Side-chain requirements of a minibinder against MsrB

The surface that the binder covers on peptide methionine sulfoxide reductase MsrB consists largely of loops, with a contribution from strands, and mixes aromatic and sulfur-containing side chains with charged groups and exposed backbone. The binder is a helical protein of 94 residues. Nothing here is measured in the laboratory: the structures and all effects on binding are computed predictions.

Target sequence: MGKVQKTEAEWREKLTPEQYHVTREKGTERPFTGDYQVEPVQGIYHCVCCGAPLFENEHKFEAHCGWPSFDRPLAAASVEEHQDGSHGMRRIEVTCRRCDAHLGHVFPDGPAETTGQRYCINSVAITFHAGE

Starting binder sequence: GFDDPKEVLRLLNLIVEEVKKWAIIRRKKGGISDKEIKELMAKYYERGLAYAKALARVAGVSEDELENFLEYLFMSGDPEVAEMFKNAFYAAAQ

A model of the two together, with the target as the first chain:
Amino acid sequence: MGKVQKTEAEWREKLTPEQYHVTREKGTERPFTGDYQVEPVQGIYHCVCCGAPLFENEHKFEAHCGWPSFDRPLAAASVEEHQDGSHGMRRIEVTCRRCDAHLGHVFPDGPAETTGQRYCINSVAITFHAGE
Amino acid sequence: GFDDPKEVLRLLNLIVEEVKKWAIIRRKKGGISDKEIKELMAKYYERGLAYAKALARVAGVSEDELENFLEYLFMSGDPEVAEMFKNAFYAAAQ
């Protein structure tokens, strides 16, 4: 249950430049460039940094936002949420609980019939494992 | 202060207008295909990005920082968030 920690050099060696920029430098991928807009089969999305399971395809929904969107994490303990009021803006960053990878943000405009939440996640921060 | 606060405000307003267009399309319930939605939203994002790059040059701030905030504004898809950003940014110029 401890955190996965690596040096910057170790993360740079493991990750592509875009993966590193997004997950370790809190970057955001451009909308509609990711691979996980539609997945036809069930499975689990894992953190590209540490491999922790983060989201389930069953909870994915179409939000028309250009990034994969989920109405909840796999488990409450899969992610951490961080409120940030910098520049007068209220936003909630979502990170991997195991390795602190930046994943994206959560918004309160998700489907009312489920959670009301929209976890808007960078596709380069996750890897889909079919059949889990 | 900014060297040209009128141009800063103009570019900020242009960015807000692209977020408004994105918000309308994101919430559309019918009458347009998924492909058309993606094409329109990509267009609004690319225009917003061009305005953000121009804004970064005029305001003398990092393009990367402003592009990250632009991406957040589009990810939220909320015109009120975009207005709050505009107001905070412009106030820092005063």
């Amino acid at each position: 249950m401890g955190k996965v920690q690596k040096t910057e050099a170790e993360w740079r060696e493991k990750l592509t430049p875009e993966q590193y920029h997004v997950t370790r430098e809190k970057g955001t991928e451009r909308p509609f460039t990711g691979d996980y807009q539609v997945e036809p089969v069930q499975g689990i999305y894992h953190c590209v940094c540490c491999g922790a399971p983060l989201f389930e395809n069953e909870h994915k929904f179409e939000a028309h936002c250009g990034w994969p969107s989920f109405d909840r994490p796999l488990a409450a303990a899969s992610v951490e949420e961080h409120q940030d009021g910098s520049h007068g803006m209220r936003r909630i960053e979502v990170t991997c609980r195991r390795c602190d990878a930046h994943l994206g943000h959560v918004f309160p405009d998700g489907p009312a019939e489920t959670t009301g939440q929209r976890y808007c996640i960078n596709s380069v921060a996750i890897t889909f494992h079919a059949g889990e | 202060g900014f060297d040209d606060p009128k141009e800063v405000l103009r570019l900020l307003n242009l960015i807000v207008e692209e977020v408004k267009k994105w918000a309308i399309i994101r919430r559309k319930k019918g009458g347009i295909s998924d492909k058309e939605i993606k094409e329109l939203m990509a267009k609004y994002y690319e225009r917003g990005l061009a305005y953000a790059k121009a804004l970064a040059r005029v305001a003398g701030v990092s393009e990367d920082e402003l592009e990250n905030f632009l991406e957040y504004l589009f990810m939220s898809g909320d015109p009120e968030v975009a207005e709050m950003f505009k107001n905070a940014f412009y106030a820092a110029a005063q």

In the starting complex, binder helices 1 and 2 lie against the target loops around Pro31 and His64. Helix 3 reaches across target Trp67, His105 and Phe107, and joins helix 4 at the loop bearing target Met89. Each design below makes one change to the incumbent, the best design so far, and is compared with it.

1. With p.Ile37Arg, in helix 2, predicted binding is greatly improved. The isoleucine only grazes target His64, and the arginine has no consistent partner in this model. Elsewhere, binder Tyr45 meets target Trp67, binder Ala88 meets target Gly88 and binder Glu71 gains a hydrogen bond to target Asn122, while binder Arg26 loses its salt bridge to target Asp109. A charged side chain may suit this peripheral position better than a hydrophobic one, but its own contacts do not explain the gain. The change is carried forward.

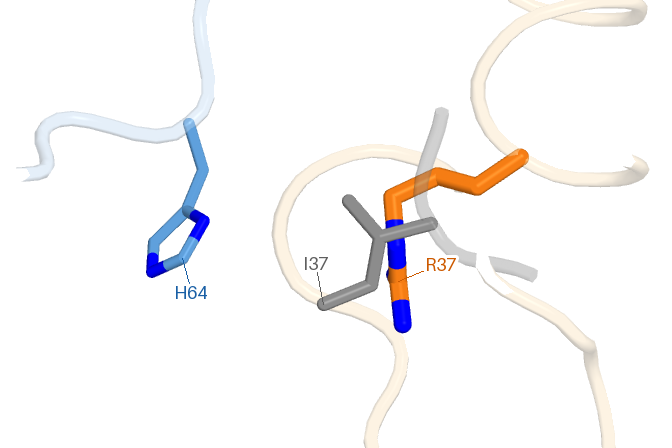
The site of p.Ile37Arg with target His64, showing the old side chain in gray, the new one in orange and the target in blue. Here and below, any dashes link polar atoms that lie close in one sampled model; the text follows the consensus of the predictions, so the two can differ.

2. The change p.Phe69Ile, in helix 3, improves predicted binding. The phenylalanine spans target Ser86, His87, Met89 and Arg91, whereas the isoleucine retains only His87 and Met89. Neighbouring contacts shift: binder Glu67, Glu71 and Tyr72 engage target His21, His105 and Met89, respectively, as binder Glu65 and Ala88 leave the target's His87 loop. A more compact hydrophobic residue plausibly lets the helix settle better. This design becomes the incumbent.

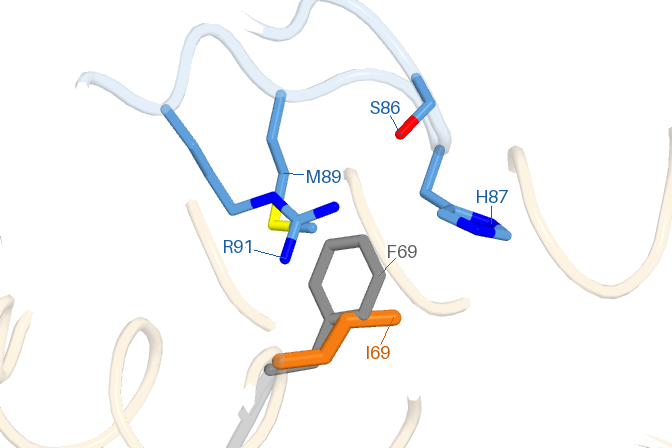
The change p.Phe69Ile beside target Ser86, His87, Met89 and Arg91.

3. In helix 1, p.Trp22Phe leaves predicted binding essentially unchanged. Either ring rests against target Pro31 and Trp67, which suggests that the smaller aromatic supplies enough nonpolar surface. Binder Arg26 exchanges a hydrogen bond to the backbone of target His64 for packing against His64 and Cys65. The incumbent keeps its tryptophan.

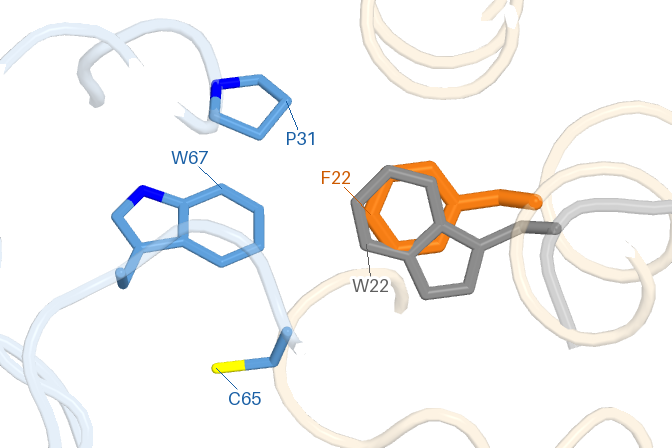
Target Pro31, Cys65 and Trp67 around p.Trp22Phe.

4. After p.Phe85His, in helix 4, predicted binding is about the same. The phenylalanine touches target His87 and Met89, the histidine only Met89. Binder Tyr72 and Val81 also lose Met89, but gains elsewhere may compensate, among them a contact between binder Val61 and target His87 and a hydrogen bond from the backbone of binder Ser76 to target Arg118. The change is not kept.

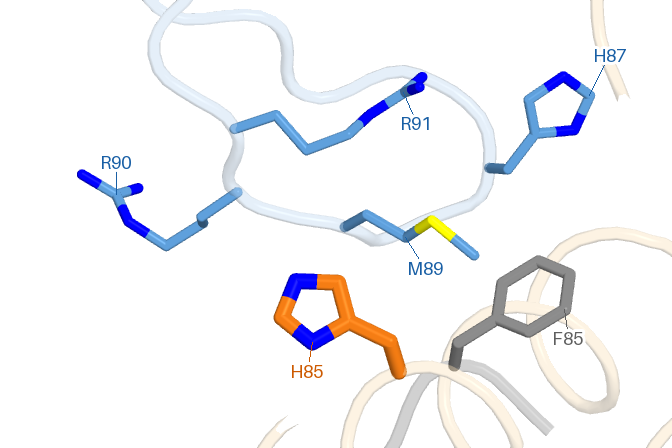
The change p.Phe85His with target His87, Met89, Arg90 and Arg91.

5. The design bearing p.Ile69Tyr shows reduced predicted binding. Tyrosine preserves the contacts with target His87 and Met89, reaches Arg91 and forms a hydrogen bond to the backbone of Ser86. However, binder Tyr45 separates from target Thr28, and binder Val81 from target Met89. As with phenylalanine, a large ring here appears to make extra local contacts at the expense of the overall fit.

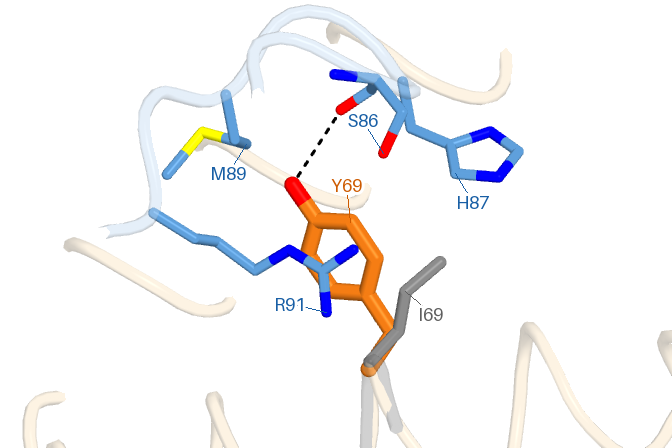
Target Ser86, His87, Met89 and Arg91 at the site of p.Ile69Tyr.

6. At the same position, p.Ile69Arg greatly reduces predicted binding. The binder can no longer be placed reliably on the target, so the new contacts are unknown. One possible cause is that a long, positive side chain replaces the nonpolar contact with target His87 and Met89, close to the likewise positive Arg91. Binder Ile69 stays.

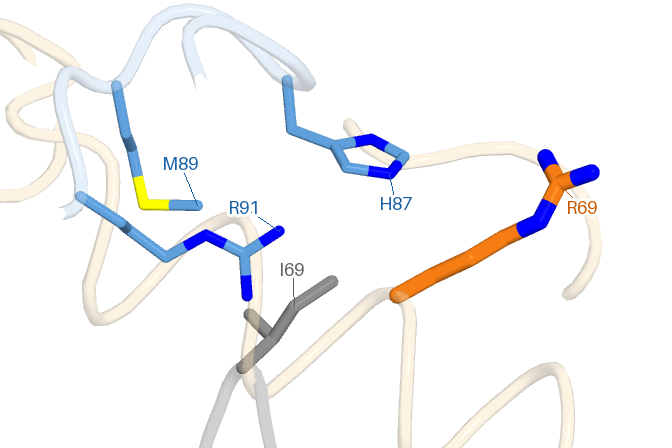
The p.Ile69Arg variant laid onto the earlier design's pose, with target His87, Met89 and Arg91.

7. When p.Phe85Tyr is introduced into helix 4, predicted binding is reduced. The ring still meets target His87 and Met89, but binder Ile69 loses both of those partners and binder Val81 loses Met89. Since the smaller, polar histidine is tolerated, the likelier difficulty is the added length of the hydroxyl, which may disturb neighbouring hydrophobic contacts. The incumbent stands.

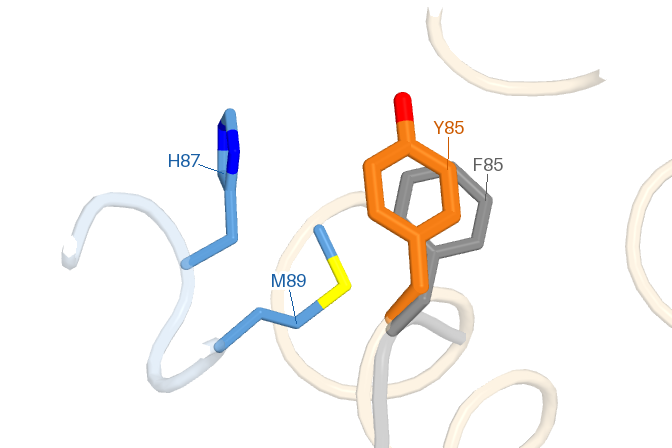
The change p.Phe85Tyr next to target His87 and Met89.

8. One turn further along helix 4, p.Ala88Leu reduces predicted binding. In the incumbent the alanine touches target His87; the leucine touches target Gly88 instead. Binder Phe85 also loses target His87, and binder Val81 loses target Met89, as though the larger side chain props the helix away from the loop. Alanine is retained.

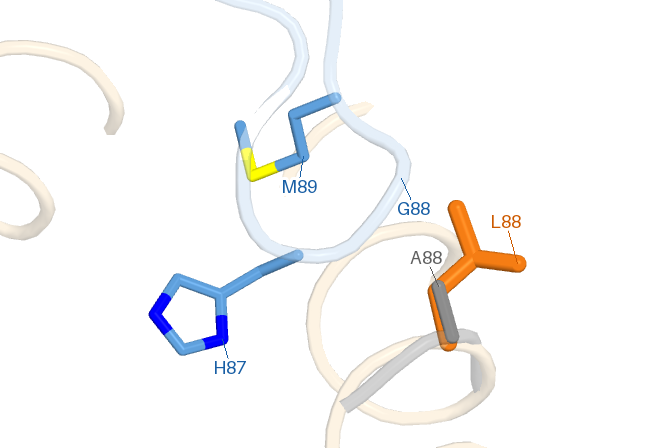
Target His87, Gly88 and Met89 beside p.Ala88Leu.

9. Shortening an acidic residue of helix 3 by p.Glu67Asp has no appreciable effect on predicted binding. The glutamate lies along target His21, Gly27 and Thr28, with hydrogen bonds to His21 and the Thr28 backbone, whereas the aspartate merely touches Thr28. Contacts elsewhere are both gained and lost. The glutamate's hydrogen bonds apparently contribute little net benefit, as is common where water can replace them. The change is set aside.

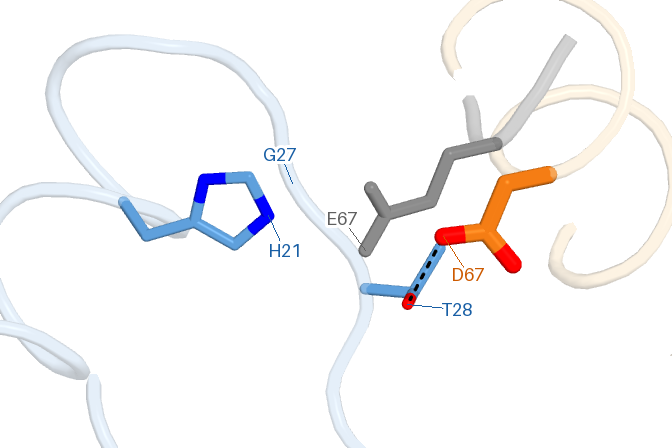
The change p.Glu67Asp with target His21, Gly27 and Thr28.

10. For p.Ile69Val, in helix 3, predicted binding is effectively unchanged. Valine, one carbon smaller, gives up target His87 but stays against Met89. A small, branched hydrocarbon thus seems sufficient, although it offers no advantage and isoleucine remains in the incumbent.

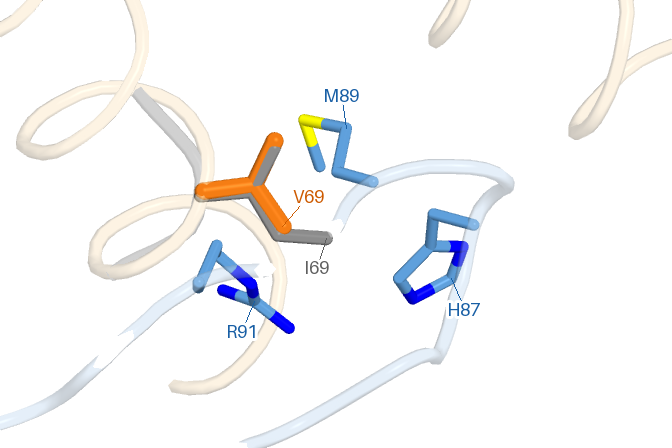
Target His87, Met89 and Arg91 around p.Ile69Val.

11. The change p.Met75Tyr, in helix 3, brings a large reduction in predicted binding. The methionine sits among target Trp67, Phe107 and Cys120, with its backbone hydrogen-bonded to Arg118. Tyrosine keeps these interactions and adds hydrogen bonds to target Trp67 and Asn122, yet binder Trp22 parts from target Pro31 and binder Glu71 no longer rests against target His105. This largely nonpolar site probably accommodates a flexible thioether better than a rigid phenol. Methionine is kept.

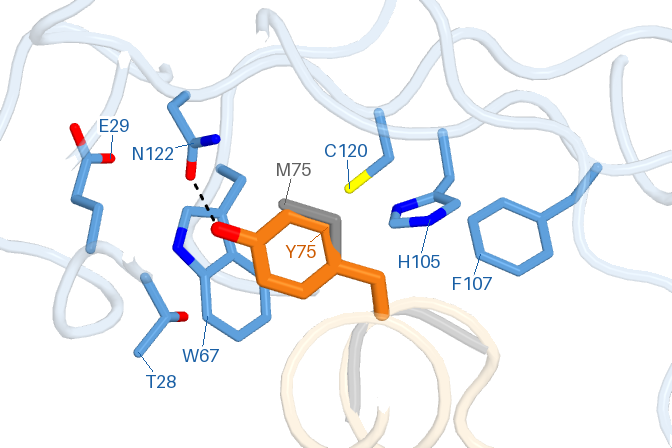
The change p.Met75Tyr among target Trp67, His105, Phe107, Cys120 and Asn122.

12. With p.Glu71Asn, a turn earlier in helix 3, predicted binding is greatly improved. The glutamate contacts target Thr28 and His105 and forms hydrogen bonds to His102, His105 and Asn122. The shorter, neutral asparagine instead bonds to the backbone of target Thr28 and lies against Thr28 and Arg30. Among other shifts, binder Trp22 gains target Phe32, and binder Lys38 loses a hydrogen bond to target Tyr36. An amide can donate as well as accept hydrogen bonds, and may spare the cost of stripping water from a carboxylate. This design is the new incumbent.

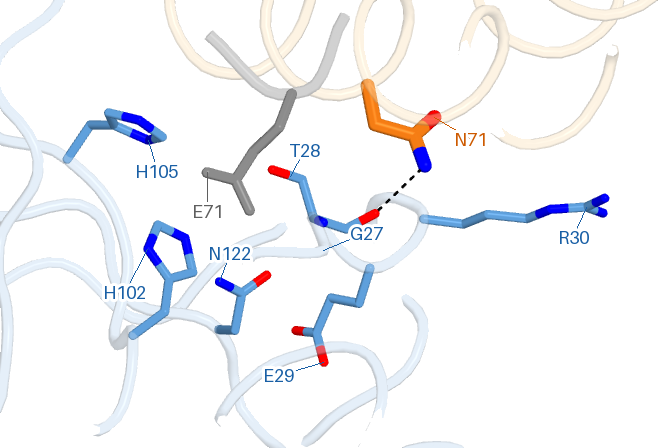
The site of p.Glu71Asn with target Thr28, Arg30, His102, His105 and Asn122.

13. Also in helix 3, p.Ser76Arg leaves predicted binding much as it was. Both residues touch target Phe107 and bond through their backbone to Arg118. The arginine adds a salt bridge to target Asp109 but brings its charge near target Arg118, so attraction and repulsion may cancel. Serine stays.

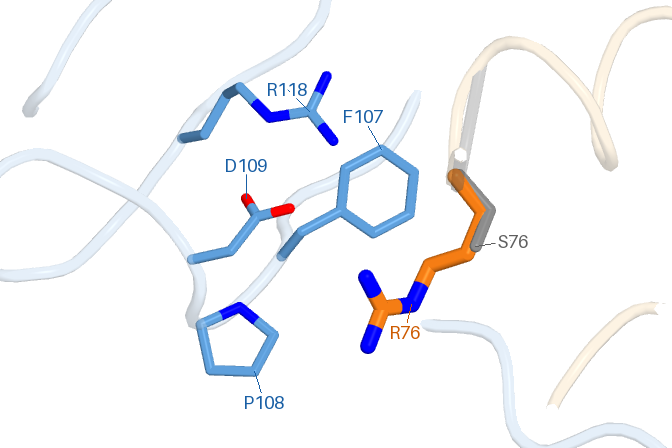
Target Phe107, Pro108, Asp109 and Arg118 beside p.Ser76Arg.

14. When p.Glu67Asp is made in the incumbent that carries Asn71, predicted binding is again essentially unchanged. Here the glutamate forms a salt bridge with target Arg30, while the aspartate makes no lasting contact. Losing a different interaction with the same result suggests that this position bears little of the interface. The change is not adopted.

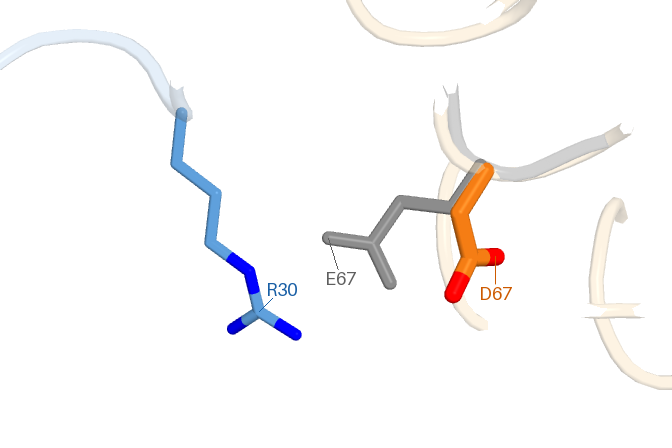
The change p.Glu67Asp with target Arg30.

15. In helix 2, p.Met41Tyr reduces predicted binding. The methionine lies against target Phe32; the tyrosine maintains that contact, reaches target His64 and hydrogen-bonds to its backbone. These contacts do not account for the loss, although a stiff ring may fit less easily between the two loops. The incumbent is retained.

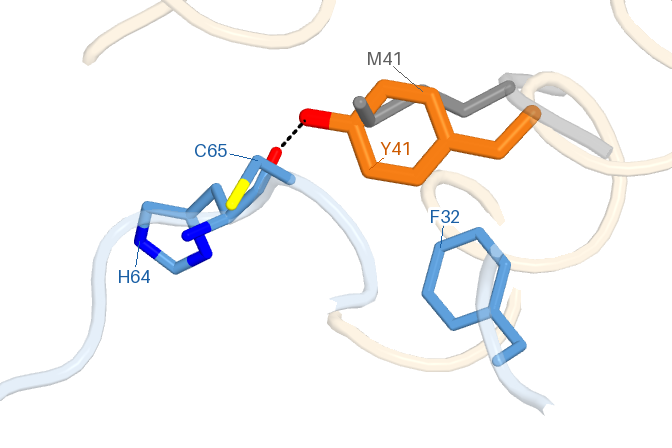
Target Phe32, His64 and Cys65 around p.Met41Tyr.

16. Lengthening an amide of helix 3 by p.Asn68Gln makes no clear difference to predicted binding. Both side chains touch target Gly27 and bond to the Thr28 backbone. Glutamine trades a hydrogen bond to the backbone of target Lys26 for one to His21, and binder Arg37 gains one to target His64. The exchange appears even, and asparagine remains.

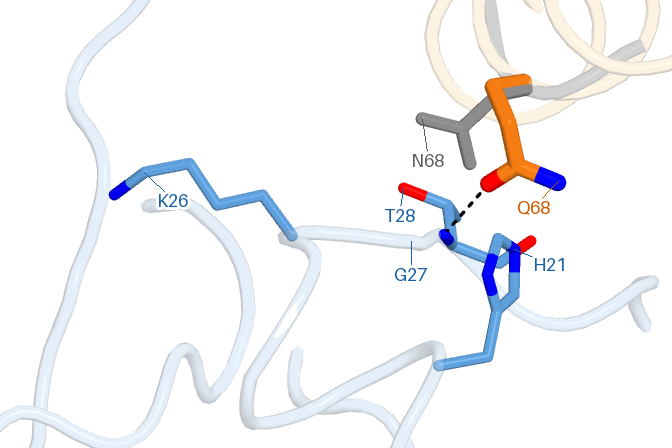
The change p.Asn68Gln with target His21, Lys26, Gly27 and Thr28.

17. With p.Ile69Thr, in helix 3, predicted binding is sharply reduced. The isoleucine of this incumbent touches target His87, whereas threonine holds no stable contact, and binder Phe85 also loses His87. Threonine resembles valine in shape, so its hydroxyl is the probable cause, although valine is assessed against an earlier incumbent. The change is discarded.

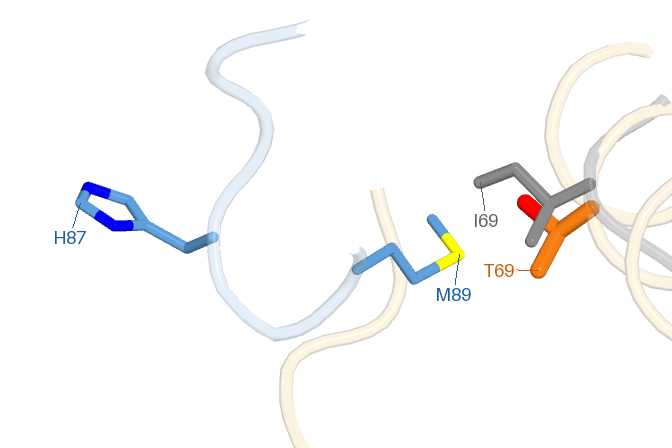
Target His87 and Met89 at the site of p.Ile69Thr.

The best design overall is design 12, p.Ile37Arg/p.Phe69Ile/p.Glu71Asn. Its predicted binding is greatly improved over the start, and its interface is modelled with confidence.

Final binder sequence: GFDDPKEVLRLLNLIVEEVKKWAIIRRKKGGISDKERKELMAKYYERGLAYAKALARVAGVSEDELENILNYLFMSGDPEVAEMFKNAFYAAAQ

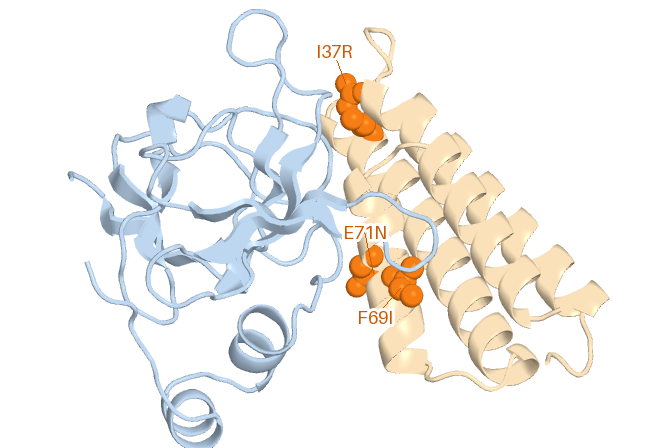
The whole final complex, with the target in pale blue, the binder in pale orange and the side chains that differ from the start as orange spheres.

The predictions favor an interface carried largely by binder helix 3. Position 69 calls for a compact aliphatic residue, isoleucine or valine, facing the target's His87 and Met89 loop; aromatic rings fare worse, and arginine or threonine far worse. At position 71, a neutral asparagine bonded to the target Thr28 backbone is preferred to glutamate, and at position 75 a flexible methionine suits target Trp67, Phe107 and Cys120. Binder Tyr72 covers target Met89, Arg91, His105 and Phe107, although no design tests its importance.

On the other binder helices, the predictions favor arginine over isoleucine at 37, which touches target His64 in the final model, and methionine at 41, against target Phe32. They accept tryptophan or phenylalanine at 22 and phenylalanine or histidine at 85, while helix 3 tolerates the polar alternatives tried at 67, 68 and 76. They argue against leucine in place of alanine at 88 and against tyrosine at 41, 69, 75 or 85. On this surface, added bulk often reduces predicted binding even when it brings new hydrogen bonds.